The target is the bacterial tRNA threonylcarbamoyladenosine biosynthesis protein TsaE: MQIMQQKTMYILTKENFSGLPLLPKKGERIFLRGDLGSGKTTISRHIISCLLGIQIPVKSPTYIYYNKYGENIYHFDLYRLQSYDDFVNIGGEEILDNPENICLIEWPELLALRYKPTIDMEILKTEKEDERKVHITLN

The starting design is a 69-residue minibinder: QKRYSSSFIDAFASILRRAYQGGFSEDIFEEMKELIESQSDLSEEDKEEVMQIYQDYFRSYYERNGLYQ

In silico complex, binder last:
Amino acid sequence: MQIMQQKTMYILTKENFSGLPLLPKKGERIFLRGDLGSGKTTISRHIISCLLGIQIPVKSPTYIYYNKYGENIYHFDLYRLQSYDDFVNIGGEEILDNPENICLIEWPELLALRYKPTIDMEILKTEKEDERKVHITLN
Amino acid sequence: QKRYSSSFIDAFASILRRAYQGGFSEDIFEEMKELIESQSDLSEEDKEEVMQIYQDYFRSYYERNGLYQ
């Protein structure tokens, strides 16, 4: 049986991504791609809150590279990493390769050739300031 | 699962990041083509796959810079 990509597009507000019917499972990786201020952290907070069943404060882990939530949810921001070797040095491969973990990765460019996301999100600003276009590919 | 050299991974990621930071994408696209073609240990199938990964990322750049038609 061949695995087919599924592609969907949503038009949402930047302040409320609750319209996304997305809940990753153990072993899944979400790449969140988008320019600065596109809403990557807001989507990450929504998804993490849904997985935990509670509202939580989630901030971008830009300067510490990742935060852990619950037992197995990792939220990465790789914007400040300079090389793939740096990703290895922070223990990133061990986290992503563990089938128990759920990983949400902002700025995944360093990982693009090594890891295929199970869920690939491209978050785009539109001409309307409050509006976001979210393209989702399920691999 | 394919494993590319660290130097190739870093160069590829650098080009993707610069596309998000707003340069003219035609020059950046040519730079990516040259990078991929220089990889003598990649099959043509691998090169096509890598180019497809770049093109998936490229959409964000076009929309951010108003080049989308």

The site centres on target L113, which is surrounded by binder Y4 from a loop, F8, I9 and F12 from helix 1, and V50 from helix 3. Helix 1 also lies against target Y84, W107, E109 and L110, and forms hydrogen bonds through S6, D10 and R17. Binder R3 makes a salt bridge with target E93, and binder Y57 rests on target R33, E109 and A112. All structures and binding changes described here are computed predictions, not experimental observations.

Trial 1 introduces L16K and Y57V, and the result is a far poorer predicted binder than the start. Binder L16 and Y57 both lie against target E109 beforehand, but the variant cannot be placed reliably, so its contacts are unknown. Lysine might seem a good partner for glutamate, yet losing nonpolar surface on two helices at once may outweigh any attraction.

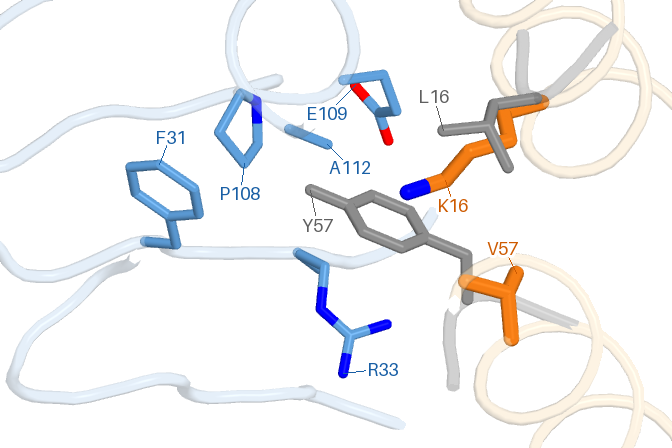
Y57V and L16K are shown near target R33, E109 and A112, with old side chains in gray, new ones in orange and target residues in blue. The close-ups each come from a single predicted structure, whose polar contacts are dashed; the description keeps to bonds found in a majority of the models.

Trial 2 pairs I53V with E63H, which is predicted to be tolerated, without gain. Binder V53 settles against target A112 and L113, which the isoleucine only grazes. Binder H63 brushes target H135, where the glutamate has no lasting partner. The starting design remains the running best.

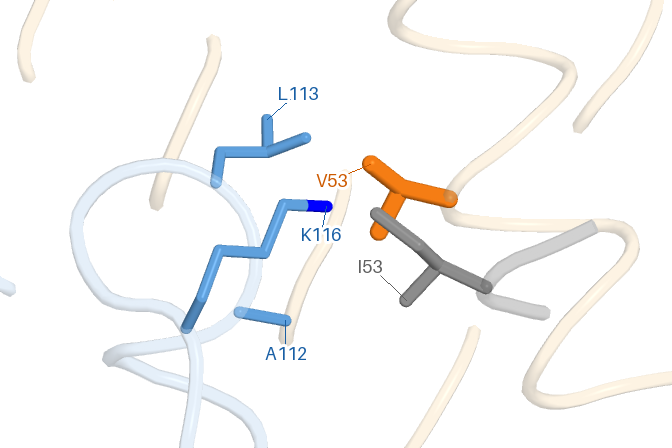
I53V is shown beside target A112, L113 and K116.

In trial 3, V50N, Y57I and R59P give a poorer predicted binder. Polar N50 nearly loses the valine's contact with target L113. Binder I57 keeps only target R33, adding a backbone hydrogen bond, and P59 newly meets target E122. The binder also loses the R3 salt bridge and the contact of I9 with target L113. Thinner coverage of that leucine and a proline within a helix are both plausible costs.

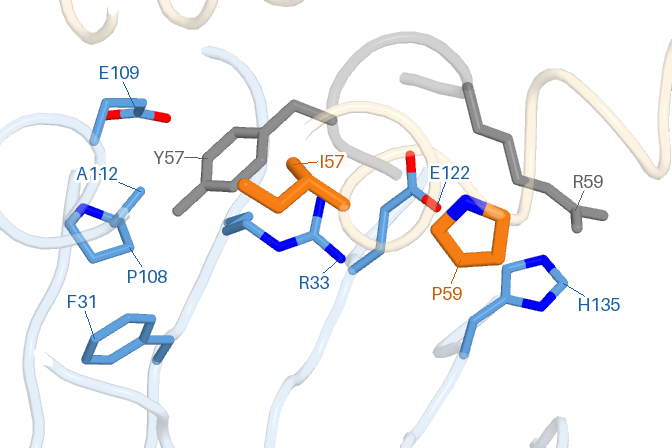
Y57I and R59P appear with target R33, E109, A112 and E122.

Trial 4 makes R64A and N65R, a pair predicted to be advantageous. Neither original residue holds a stable contact. Now binder A64 lies against target E122 and H135, with a backbone hydrogen bond to the latter, while R65 forms a salt bridge with target E122 and leans on L124. Elsewhere, binder E63 pairs with target K7 and F12 reaches target A112, though A13 leaves target E109. A small residue followed by a long cation seems to let the end of helix 3 dock on the target's strands. Both substitutions are carried forward.

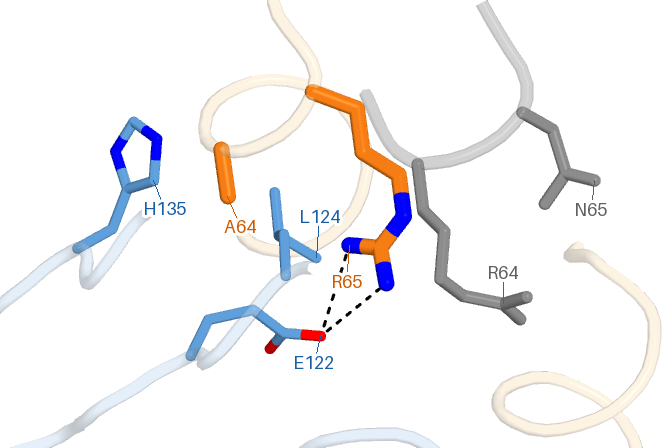
R64A and N65R are shown by target E122, L124 and H135, with the old binder laid onto the new pose.

Trial 5 applies R17K and R65N to this new running best and is predicted to be damaging. Binder R17 hydrogen-bonds to the backbone of target L78 and Y79. Lysine, lacking arginine's branched array of donors, keeps only the contact with target E109. Binder N65 gives up target E122 and L124, so either loss could be responsible.

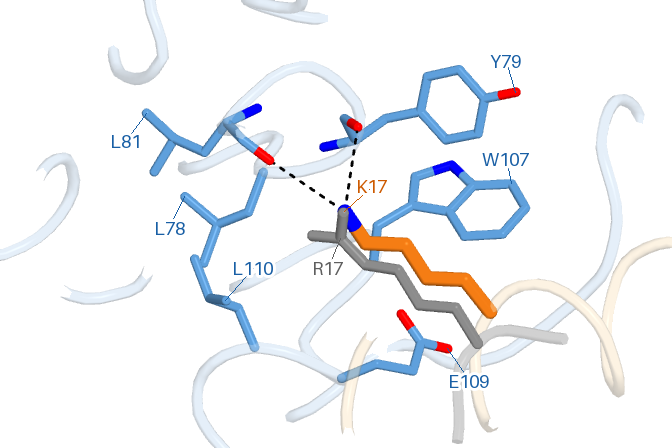
R17K is drawn among target L78, Y79, L81 and E109.

With R3Q, S6H and I9V, trial 6 is about as good a predicted binder as the running best. Binder Q3 trades the salt bridge to target E93 for a hydrogen bond to target R114, removing a close pairing of positive charges. Binder H6 keeps the serine's hydrogen bond to target D85 and adds one to R114, while V9 retains target Y84 and L113 and also meets R114. The extra contacts bring no clear gain, and nothing is kept.

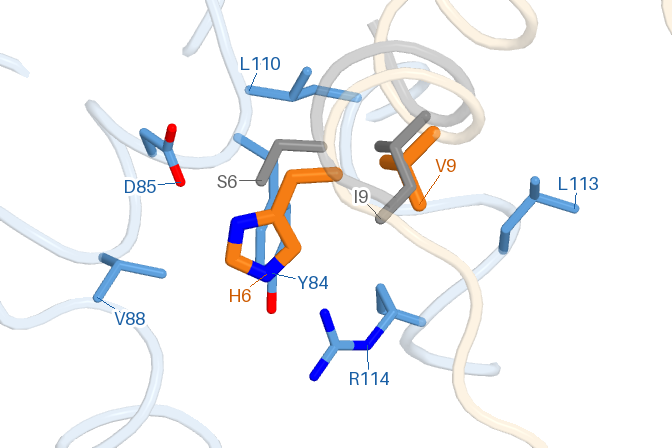
I9V and S6H are shown with target Y84, D85, L113 and R114.

Trial 7 combines R3E and R65N, yielding a poorer predicted binder. Binder E3 loses the bridge to target E93 and only skims R114. Binder N65 again lets go of the target, and its neighbours follow: E63 parts from target K7, and A64 loses its contact with target E122 and its hydrogen bond to H135. This suggests that R65 helps secure the whole helix end.

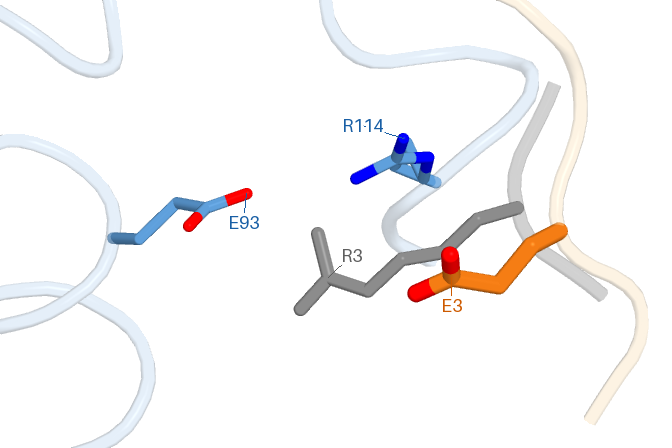
R3E appears beside target E93 and R114.

Trial 8 takes R3E with I53V, and the pair is predicted to be tolerated but is not retained. Binder E3 has no lasting contact, while V53 touches target A112 as well as L113. A few packing contacts lapse elsewhere, and binder S60 gains a hydrogen bond to target R33. Since the R3 salt bridge appears dispensable here, R65N is the likelier cause of the decline in trial 7.

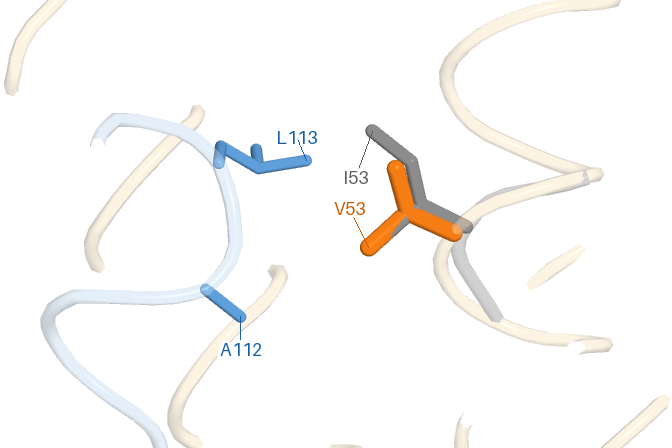
I53V is drawn against target A112 and L113.

Trial 9 brings in F8L, Y57N and F58R, making a better predicted binder. Binder L8 covers target L113 as the phenylalanine does. Binder N57 replaces the tyrosine's packing against target R33 and A112 with a hydrogen bond to R33, and position 58 has no stable contact in either form. Binder Y20 gains target E122, while R17 loses its bond to target L78. A compact hydrogen-bond acceptor may suit the target arginine, but no substitution is isolated. All three enter the running best.

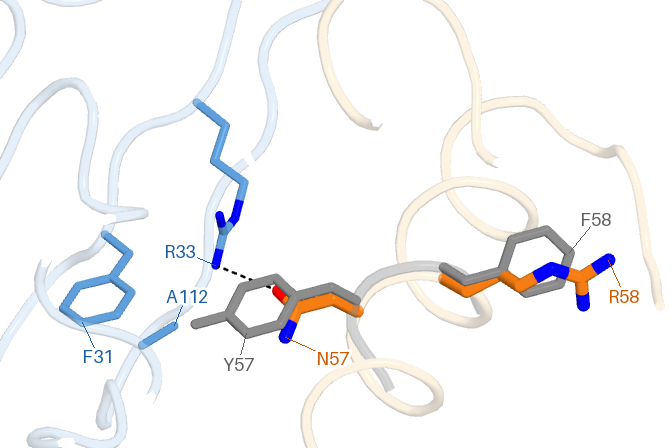
Y57N and F58R are shown with target F31, R33 and A112.

The substitutions in trial 10 are K2N, D10F and A13I, together predicted to be severely damaging. In the running best, K2 grazes target L113, D10 rests on target S83 and hydrogen-bonds to the Y84 backbone, and A13 sits against target L110. The variant has no trustworthy docked structure. Phenylalanine cannot make the aspartate's hydrogen bond, and isoleucine may be too bulky for the alanine's place.

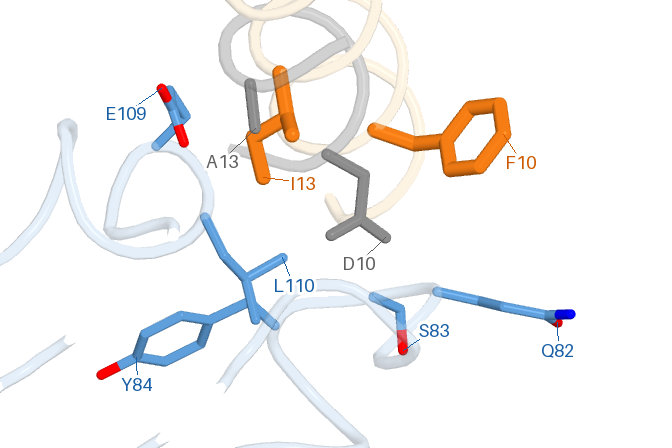
A13I and D10F appear near target S83, Y84, E109 and L110.

Trial 11, carrying K2F and F12Y, is a poorer predicted binder. Binder position 2 shifts its glancing contact from target L113 to R114, and Y12 lies on target A112 and L113 just as F12 does. These contacts do not explain the decline.

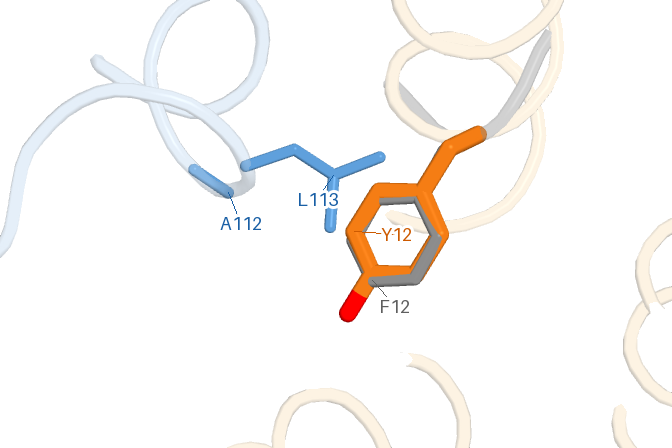
F12Y is shown next to target A112 and L113.

In trial 12, R3N and Y62K are predicted to be tolerated, leaving the running best unchanged. Binder N3 gives up the salt bridge to target E93 and only brushes R114, while position 62 stays out of the interface. Perhaps the arginine's attraction to target E93 is largely offset by repulsion from R114.

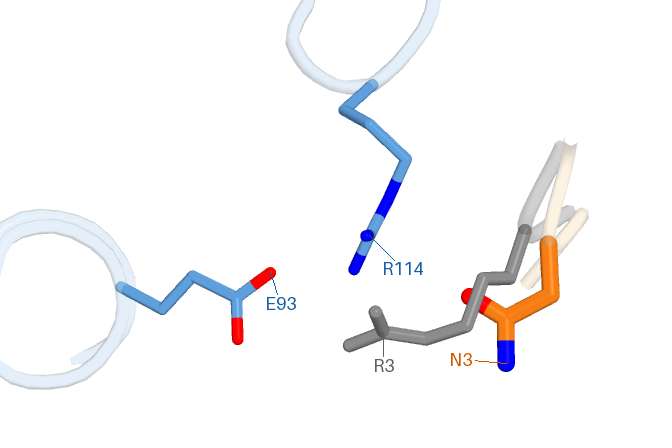
R3N is drawn with target E93 and R114.

Trial 13 makes R3W and A13M, producing a far poorer predicted binder. Binder W3 lies on target R114 instead of pairing with E93, and M13 contacts target E109 in addition to L110. Position 3 accepts several other residues, whereas both enlargements of A13 accompany large declines. Crowding at position 13 is therefore a reasonable inference, although the tryptophan could contribute.

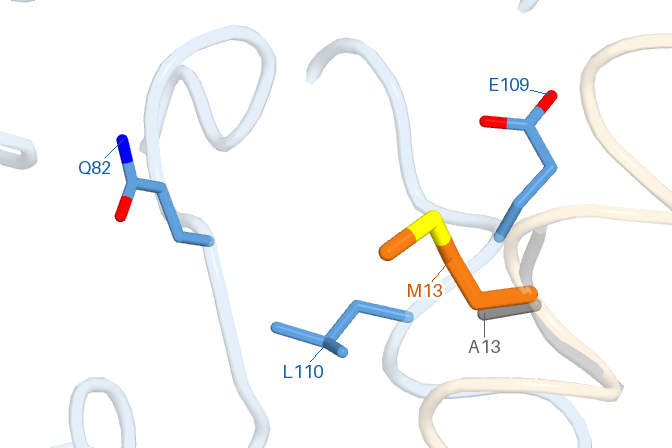
A13M appears among target Q82, E109 and L110.

Trial 14 joins F12Y, S43T and S60N, a set predicted to be tolerated, though it is not kept. Binder Y12 preserves the contacts with target A112 and L113, and loop position 43 still has no target partner. Binder N60 hydrogen-bonds to target K7, where the serine has no regular contact.

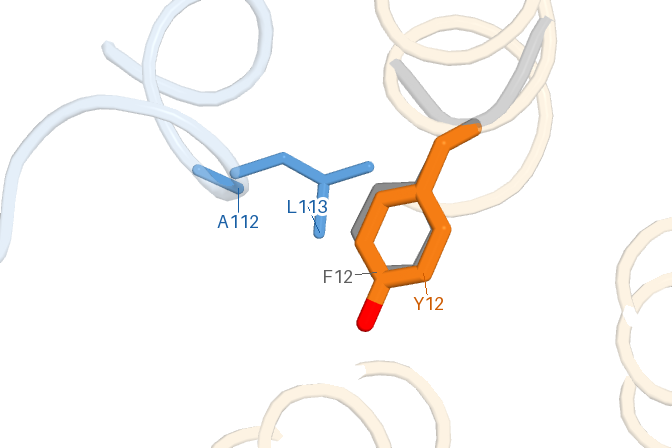
F12Y is drawn alongside target A112 and L113.

Trial 15 uses F12Y and S60N with E49A and is neither a better nor a poorer predicted binder. Binder Y12 and N60 behave as in trial 14, and neither residue at position 49 engages the target. These results point toward K2F as the liability in trial 11, unless the accompanying substitutions mask a cost of the tyrosine.

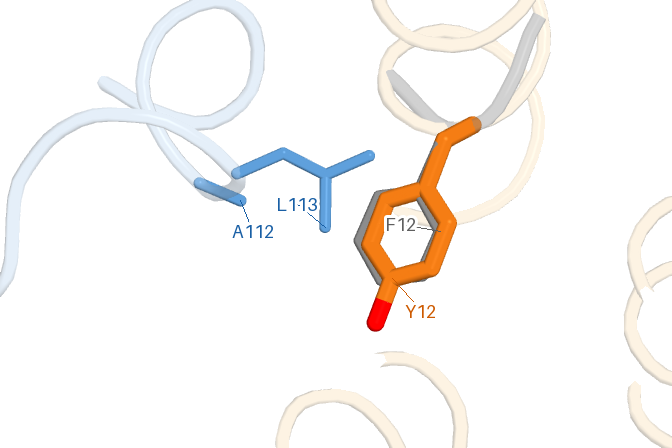
Target A112 and L113 are shown with the binder's F12Y substitution.

Trial 16 pairs Q55L with S60N and is predicted to be tolerated, with no advance on the running best. Binder position 55 stays off the interface, N60 again bonds to target K7, and Y20 loses target E109. Even a recurring new hydrogen bond need not improve predicted binding, possibly because exposed polar groups are already well satisfied by water.

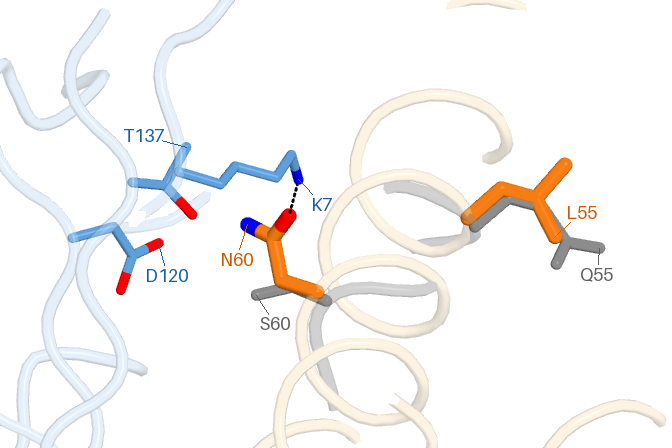
S60N and Q55L appear with target K7, D120 and T137.

The overall best comes from trial 9. It carries F8L, Y57N, F58R, R64A and N65R, has a confidently modelled interface, and is a far better predicted binder than the start: QKRYSSSLIDAFASILRRAYQGGFSEDIFEEMKELIESQSDLSEEDKEEVMQIYQDNRRSYYEARGLYQ

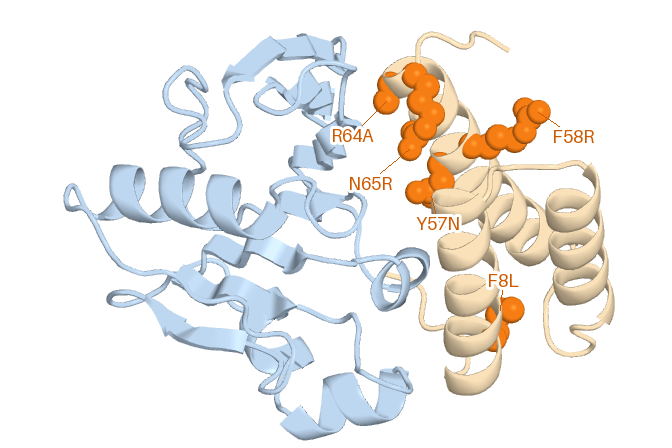
The whole final complex is shown with the target in pale blue, the binder in pale orange and side chains that differ from the start as orange spheres.

The predictions favor a binder that surrounds target L113 with nonpolar surface, here from Y4, L8, I9, F12, V50 and I53. Along helix 1, they favor a small residue at 13 against target L110, L16 and Y20 over target E109, and D10 and R17 to hydrogen-bond with the target backbone. On helix 3, the preferred arrangement has a compact polar residue at 57 for target R33, an acid at 63 for target K7, alanine at 64 beside target H135, and arginine at 65 for target E122. Binder position 3 accepts varied polar residues.

Because the substitutions come in groups, the warnings are inferences. The predictions argue against adding bulk at 13, losing the hydrogen bonds of 10 or 17, placing polar residues at 16 or 50, putting phenylalanine at 2 or proline in helix 3, and giving up the arginine at 65.